# Editing a minibinder against a Geodermatophilaceae monooxygenase

The site on this antibiotic biosynthesis monooxygenase from Geodermatophilaceae posed a problem of mixed chemistry. Leucine, valine and aromatic side chains lay among charged residues and stretches of loop, so a binder had to cover greasy surface without stranding the polar groups beside it.

Target sequence: MVYLVTIFPVEDYDSYVAELERSADRFARLDVTAYWVYRATDDGREVMNVFQFPSTEHAKRFLRSPEVDVPRFLDSLTLEIYPTFFLGEQTVSRELTPPPGTGPA

Starting binder, 83 residues: SKSINYDELEDKIGKLSEEQLKEVLKKFLSLRKSHNGSYSREEIHRIIKEYLKKKMGKDFTEDEVSYLIVYVQMRYKFDLDDQ

Predicted structure:
Amino acid sequence: MVYLVTIFPVEDYDSYVAELERSADRFARLDVTAYWVYRATDDGREVMNVFQFPSTEHAKRFLRSPEVDVPRFLDSLTLEIYPTFFLGEQTVSRELTPPPGTGPA
Amino acid sequence: SKSINYDELEDKIGKLSEEQLKEVLKKFLSLRKSHNGSYSREEIHRIIKEYLKKKMGKDFTEDEVSYLIVYVQMRYKFDLDDQ
Repeated sequence: MVYLVTIFPVEDYDSYVAELERSADRFARLDVTAYWVYRATDDGREVMNVFQFPSTEHAKRFLRSPEVDVPRFLDSLTLEIYPTFFLGEQTVSRELTPPPGTGPA
Repeated sequence: SKSINYDELEDKIGKLSEEQLKEVLKKFLSLRKSHNGSYSREEIHRIIKEYLKKKMGKDFTEDEVSYLIVYVQMRYKFDLDDQ
């Protein structure tokens, strides 16, 4: 699995999330297998989006698709800021459980 | 709140070849590495605007260059090393 991470400011968080959620079927047709959206804790207008893909090639096709126009959406808000684009594999995933109380397992 | 005509801008971008768009991206990335990344955002836009005019005969405003930089990063950032 490959993950595309994008970070950029939006004019209105609720409107952005609503539009993103309306795009879910389009994302699925473009081979997005899951997504997560995070809101920055220090600036409620900055979002981090994580899109999961089966491969690097699928992610590249998504980024080239005319159905994805992030630059136009951002340009209403953000001529002063370049978005972050990161594409990578998850190489480590660990769930950490706090130690149980003292005693044999 | 923008002075960009997006239909006009899309037409201007559509007249650039994939190779030209990749050259714009390479120019941008080169500028970010220069002087320990000390070029200001405004300086980068001005340099790329002049690059487009001088090398490709295309007249972009600085606001249009800002859009173009995001556009070429999104479309081509991950293709430059996989040729």

All structures and binding effects here came from computation rather than measurement. Each mutant was compared with the parent, meaning the best design up to that point.

## Ile4Val+Arg41Met+Asp79Ile

Summary for Ile4Val+Arg41Met+Asp79Ile: a neutral change in predicted binding. Binder Met41 gave up arginine's contacts with target Leu79, including a backbone hydrogen bond, but reached Ile81. Binder Ile79 replaced salt bridges to target Lys60 and Arg64 with packing, while position 4 made no steady contact either way. Nonpolar contact may have offset the polar losses. The parent was kept.

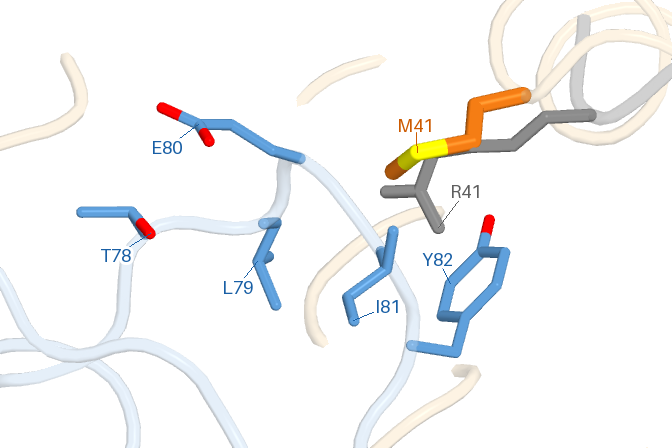
Arg41Met beside target Leu79 to Tyr82, with the old side chain gray, the new one orange and target residues blue. Here and below, any dashes link polar atoms that lie close in one sampled model; only those that persist from model to model count as bonds in the text.

## Arg41Ala+Val70Tyr+Met74Leu

With Arg41Ala+Val70Tyr+Met74Leu, binding was predicted to be poorer. Binder Ala41 was too short to keep arginine's hold on target Leu79, although binder Tyr70 now reached that residue. Binder Leu74 kept methionine's partners, target Leu63, Val70 and Phe85. Truncating position 41 was a plausible cost, but an altered fit along the binder's fourth helix could also have mattered.

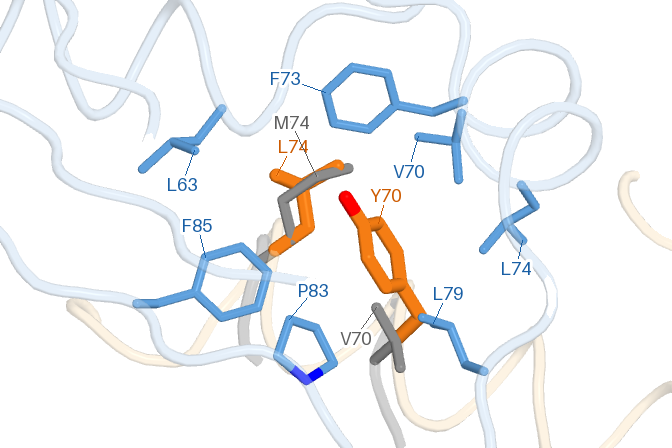
Val70Tyr and Met74Leu among target Leu63, Val70, Leu74, Leu79 and Phe85.

## Lys2Arg+Arg41Lys+Phe78Met

Edited by Lys2Arg+Arg41Lys+Phe78Met, the binder was expected to bind less strongly. Binder Lys41 preserved arginine's contacts, but Arg2 lost touch with target Leu79. In the binder's tail, Met78 lost target Phe85 and Phe86 and a backbone hydrogen bond to Lys60, and neighboring hydrogen bonds went too. A flexible chain probably filled this aromatic patch less well than a ring.

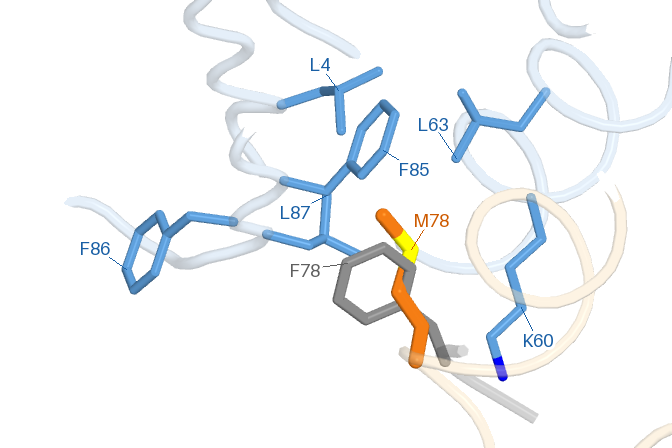
Phe78Met near target Lys60, Leu63, Phe85, Phe86 and Leu87.

## Lys77Tyr+Phe78Leu+Asp82Thr

Summary for Lys77Tyr+Phe78Leu+Asp82Thr: a predicted setback. Binder Leu78 picked up target Ala59 but, like methionine, missed Phe85 and Phe86. Binder Tyr77 lay against target Phe85 instead of hydrogen bonding to its backbone, and binder Thr82 could not keep the salt bridge to target Lys60. Several of the tail's anchors went at once, so blame could not be assigned.

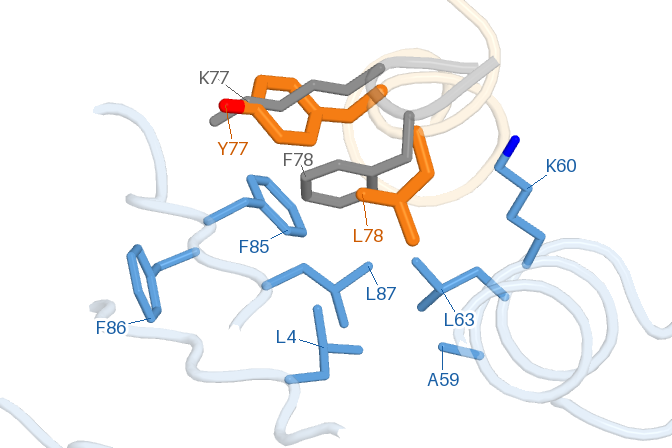
Phe78Leu and Lys77Tyr beside target Ala59, Leu63 and Phe85 to Leu87.

## Phe28His+Arg41Lys+Ile69Val

With Phe28His+Arg41Lys+Ile69Val, modelled binding was comparable. All three binder positions bordered target Tyr82: His28 and Lys41 still rested on it, while the shorter Val69 only grazed it. Lys41 also hydrogen bonded to the backbone of target Leu79 and Glu80. Binder Arg32 gained contact with the tyrosine, perhaps making up the difference. The starting design remained the parent.

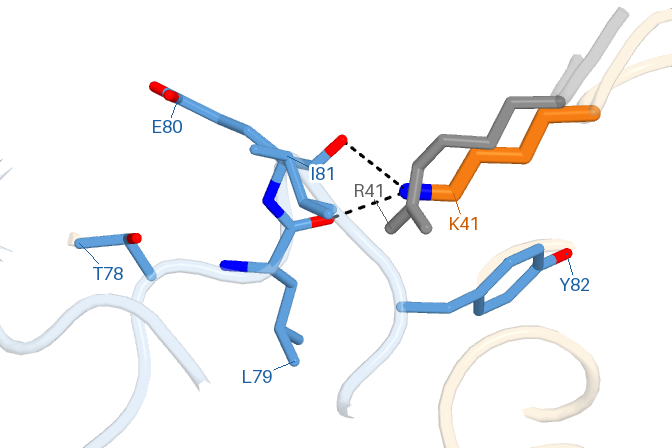
Arg41Lys along the target loop from Thr78 to Tyr82.

## Lys2Arg+Arg41Met+Met74Gln

Edited by Lys2Arg+Arg41Met+Met74Gln, the binder was predicted to bind more strongly. Binder Gln74 kept methionine's packing and added hydrogen bonds to the backbone of target Leu63, Val68 and Val70, while binder Arg75 lost its own backbone bonds. Binder Arg2 left target Leu79 for a salt bridge with Asp75, and binder Met41 traded a hydrogen bond for packing across target Leu79 to Tyr82. No edit could be credited alone, and all three entered the new parent.

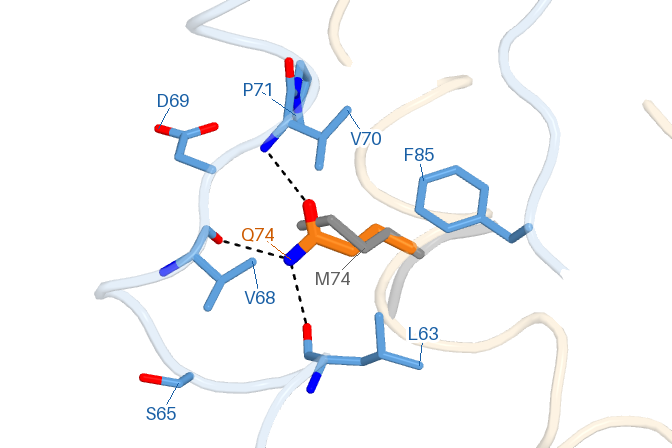
Met74Gln among target Leu63, Val68, Val70 and Phe85.

## Gln73Phe+Arg75Gln+Lys77Glu

Summary for Gln73Phe+Arg75Gln+Lys77Glu: a setback in computed binding. Binder Phe73 and Glu77 scarcely reached target Phe85, which both original residues had touched. Glutamate, a hydrogen bond acceptor, did not reproduce lysine's bond to that backbone. Binder Gln75 gained a bond to the backbone of target Leu63, apparently too little to compensate.

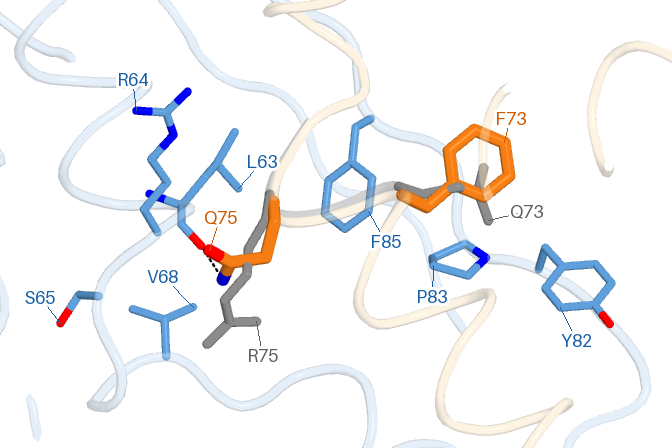
Arg75Gln and Gln73Phe near target Leu63, Arg64 and Phe85.

## Arg2Lys+Gln73Met+Gln74Phe

With Arg2Lys+Gln73Met+Gln74Phe, binding was expected to be about the same. Binder Phe74 surrendered glutamine's hydrogen bonds but extended the packing to target Phe73. Binder Met73 stayed on target Phe85, and binder Lys2 lost the salt bridge to target Asp75. Greater hydrophobic burial may have balanced the missing polar contacts. The parent stood.

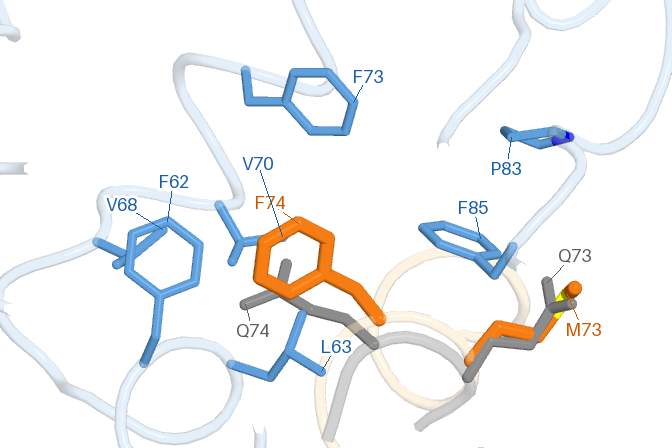
Gln74Phe and Gln73Met beside target Leu63, Val70, Phe73 and Phe85.

## Arg2Tyr+Tyr6Phe+Phe78Leu

Edited by Arg2Tyr+Tyr6Phe+Phe78Leu, the binder was predicted to bind far less strongly. No reliable bound arrangement emerged, so only the old contacts could be read. The edits removed the groups through which binder Arg2 and Tyr6 bonded to target Asp75, along with the ring that covered target Phe85 and Phe86. Loosening both ends of the binder together may have been too much.

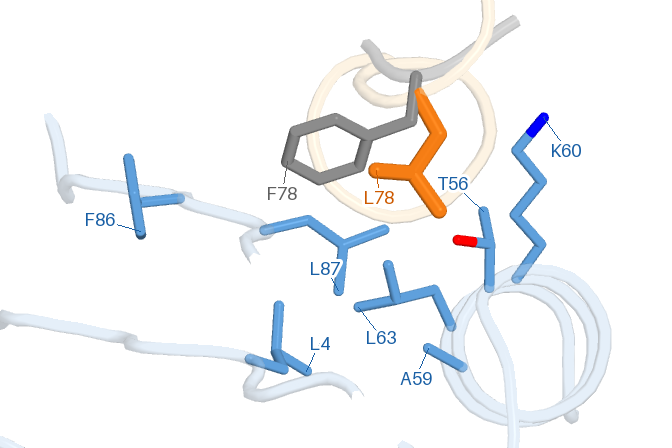
Phe78Leu laid onto the parent's pose, near target Lys60, Leu63, Phe86 and Leu87.

## Tyr6Phe+Gln74Phe+Asp79Ser

Summary for Tyr6Phe+Gln74Phe+Asp79Ser: a predicted improvement. Binder Phe6 lost its hydrogen bond to target Asp75 and its contact with Arg72, but gained target Leu74. Binder Phe74 covered the same hydrophobic residues as glutamine, and neighboring Arg75 was again bonded to the target backbone. Binder Ser79 gave up salt bridges to target Lys60 and Arg64, while binder Arg2 found one with target Glu11.

Exposed salt bridges often contribute little, so burying nonpolar surface may have outweighed the losses. Because Gln74Phe had also appeared in a neutral mutant, the gain belonged to the combination, which became the parent.

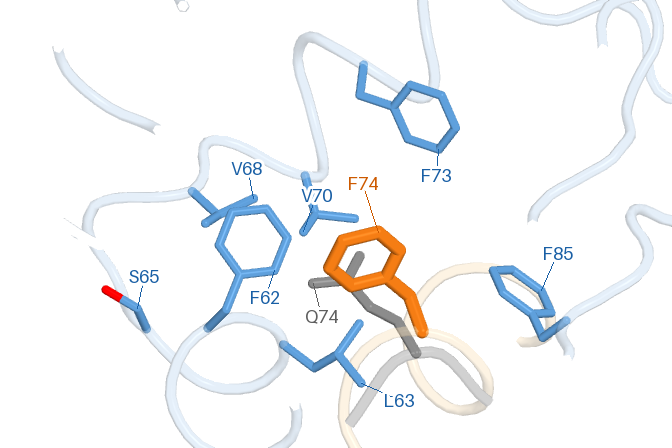
Gln74Phe among target Leu63, Val68, Val70 and Phe85.

## Gln73Trp+Arg75Gln+Asp82Trp

With Gln73Trp+Arg75Gln+Asp82Trp, predicted binding was much poorer, and the mutant could not be placed with confidence. In the parent, binder Arg75 had hydrogen bonded to the backbone of target Leu63, Ser65 and Val68, a spread that glutamine was unlikely to match. Binder Trp82 could not pair with target Lys60 as aspartate had, and binder Trp73 may have crowded target Phe85.

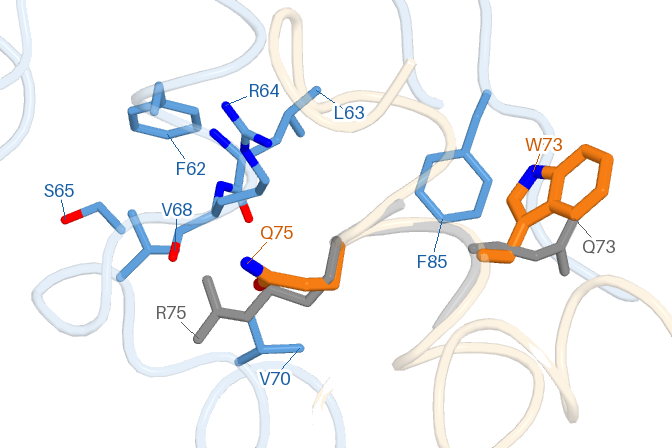
Arg75Gln and Gln73Trp laid onto the parent's pose, near target Leu63, Ser65, Val68 and Phe85.

## Phe6Met+Glu10Gln+Arg75Phe

Edited by Phe6Met+Glu10Gln+Arg75Phe, the binder was expected to bind far less strongly, again without a credible pose. Binder Gln10 removed a negative charge near target Asp69, which should have been harmless, and binder Met6 replaced the ring on target Leu74. The likeliest cost was binder Phe75, whose side chain had no donors for the target's backbone carbonyls.

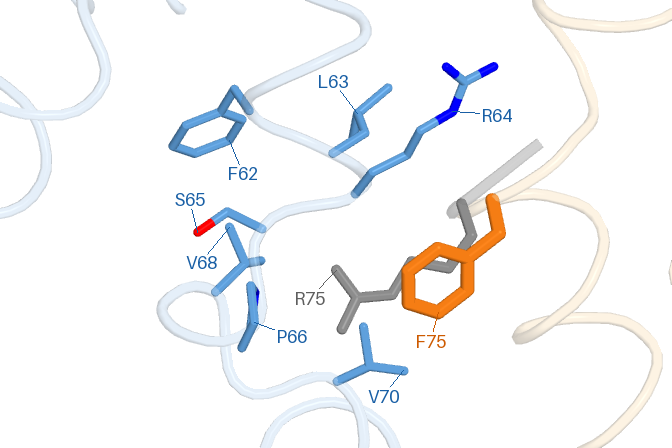
Arg75Phe beside target Leu63, Arg64, Ser65 and Val68.

## Ile44Thr+Glu62Gln+Ser66Gly

Summary for Ile44Thr+Glu62Gln+Ser66Gly: an improvement in modelled binding. Binder Thr44 only brushed target Tyr82, binder Gly66 only brushed target Leu79, and binder position 62 made no steady contact before or after. Elsewhere, binder Phe74 reached target Phe73, while binder Arg2 lost its salt bridges. The contacts did not clearly explain the gain. All three edits were carried forward.

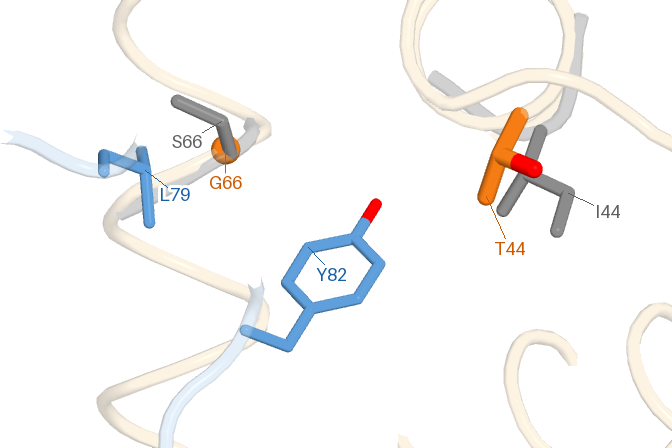
Ser66Gly and Ile44Thr near target Leu79 and Tyr82.

## Glu10Arg+His45Gln+Tyr71His

With Glu10Arg+His45Gln+Tyr71His, binding was predicted to be poorer. Binder Arg10 gained a salt bridge to target Asp69, but binder Gln45 lost histidine's hydrogen bond to target Tyr82. The smaller binder His71 no longer reached target Leu74, and binder Phe74 slipped off target Phe73. A new charge pair seemingly did not pay for the looser fit.

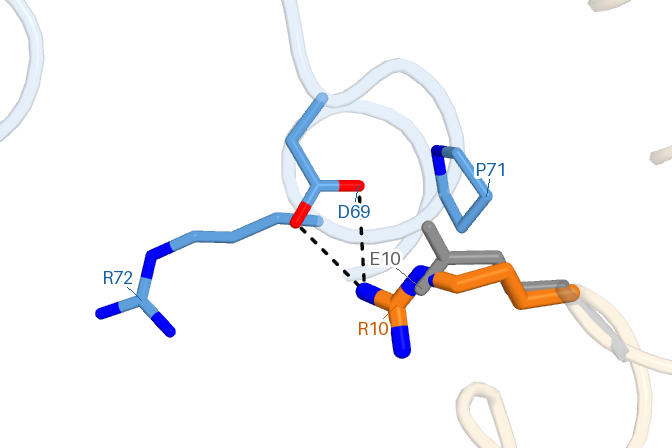
Glu10Arg beside target Asp69, Pro71 and Arg72.

## Ser1His+Phe74Leu+Arg75Trp

Edited by Ser1His+Phe74Leu+Arg75Trp, the binder was expected to bind far less strongly, and no dependable complex was obtained. Binder Leu74 offered the target's hydrophobic cluster less surface than phenylalanine, and the rigid binder Trp75 was unlikely to reproduce arginine's hydrogen bonds. Binder Ser1 had bonded to target Glu11 through its backbone, so that edit seemed the least suspect.

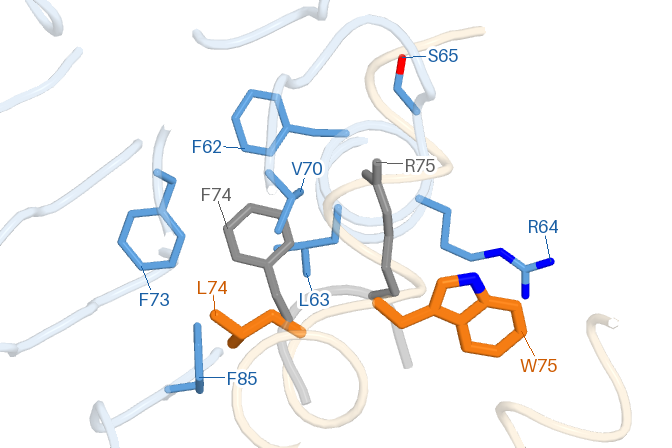
Phe74Leu and Arg75Trp laid onto the parent's pose, near target Leu63, Ser65, Val70 and Phe73.

## Glu18Asp+Met41Lys+Gln73Asn

Summary for Glu18Asp+Met41Lys+Gln73Asn: a predicted setback. Although shorter, binder Asp18 kept the salt bridge to target Arg64, and binder Asn73 stayed on target Phe85. Binder Lys41 hydrogen bonded to the backbone of target Leu79 and Glu80 but packed only against Tyr82. Methionine's broader nonpolar contact probably suited this loop better, though the edit was not isolated.

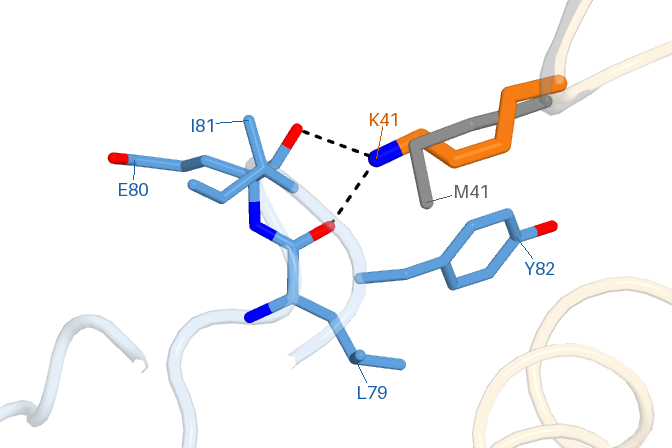
Met41Lys along target Leu79, Glu80, Ile81 and Tyr82.

## The resulting design and what the target favored

The best design carried Lys2Arg+Tyr6Phe+Arg41Met+Ile44Thr+Glu62Gln+Ser66Gly+Met74Phe+Asp79Ser. It was predicted to bind far better than the start, with a confidently modelled interface.

Final sequence: SRSINFDELEDKIGKLSEEQLKEVLKKFLSLRKSHNGSYSMEETHRIIKEYLKKKMGKDFTQDEVGYLIVYVQFRYKFSLDDQ

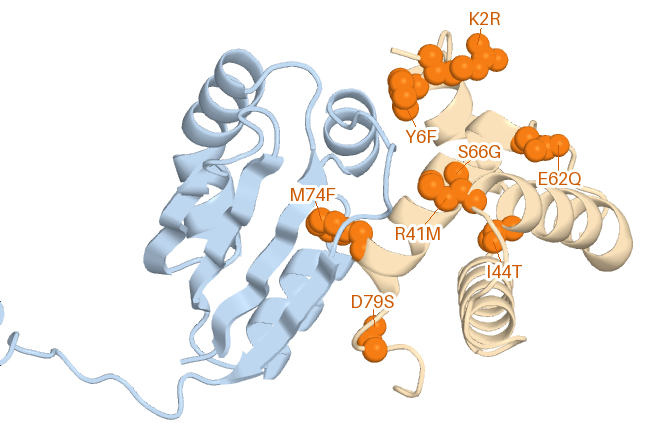
The whole final complex, with the target pale blue, the binder pale orange and side chains that differ from the start as orange spheres.

The predictions favored a core built on the binder's fourth helix and tail. Binder Phe74 covered the cluster around target Leu63, Val70 and Phe85, where glutamine also served by bonding to the backbone. Binder Phe78 covered target Leu63 and Phe85 to Leu87. Between them, binder Arg75 supplied hydrogen bonds to the backbone around target Ser65. Every mutant that replaced Arg75 or Phe78 fared worse, although always with other edits present.

Around that core, the predictions favored nonpolar contact on target Leu74 from binder Phe6 and Tyr71, and methionine at binder position 41 along target Leu79 to Tyr82. They also favored keeping binder Lys77 bonded to the backbone of target Phe85, binder His45 to target Tyr82, and binder Asp82 to target Lys60. The salt bridges from binder positions 2 and 79 appeared dispensable. The changes to avoid were aliphatic replacements for binder Phe78, aromatic rings at binder positions 73 and 75, and surface charge pairs gained at the expense of close packing.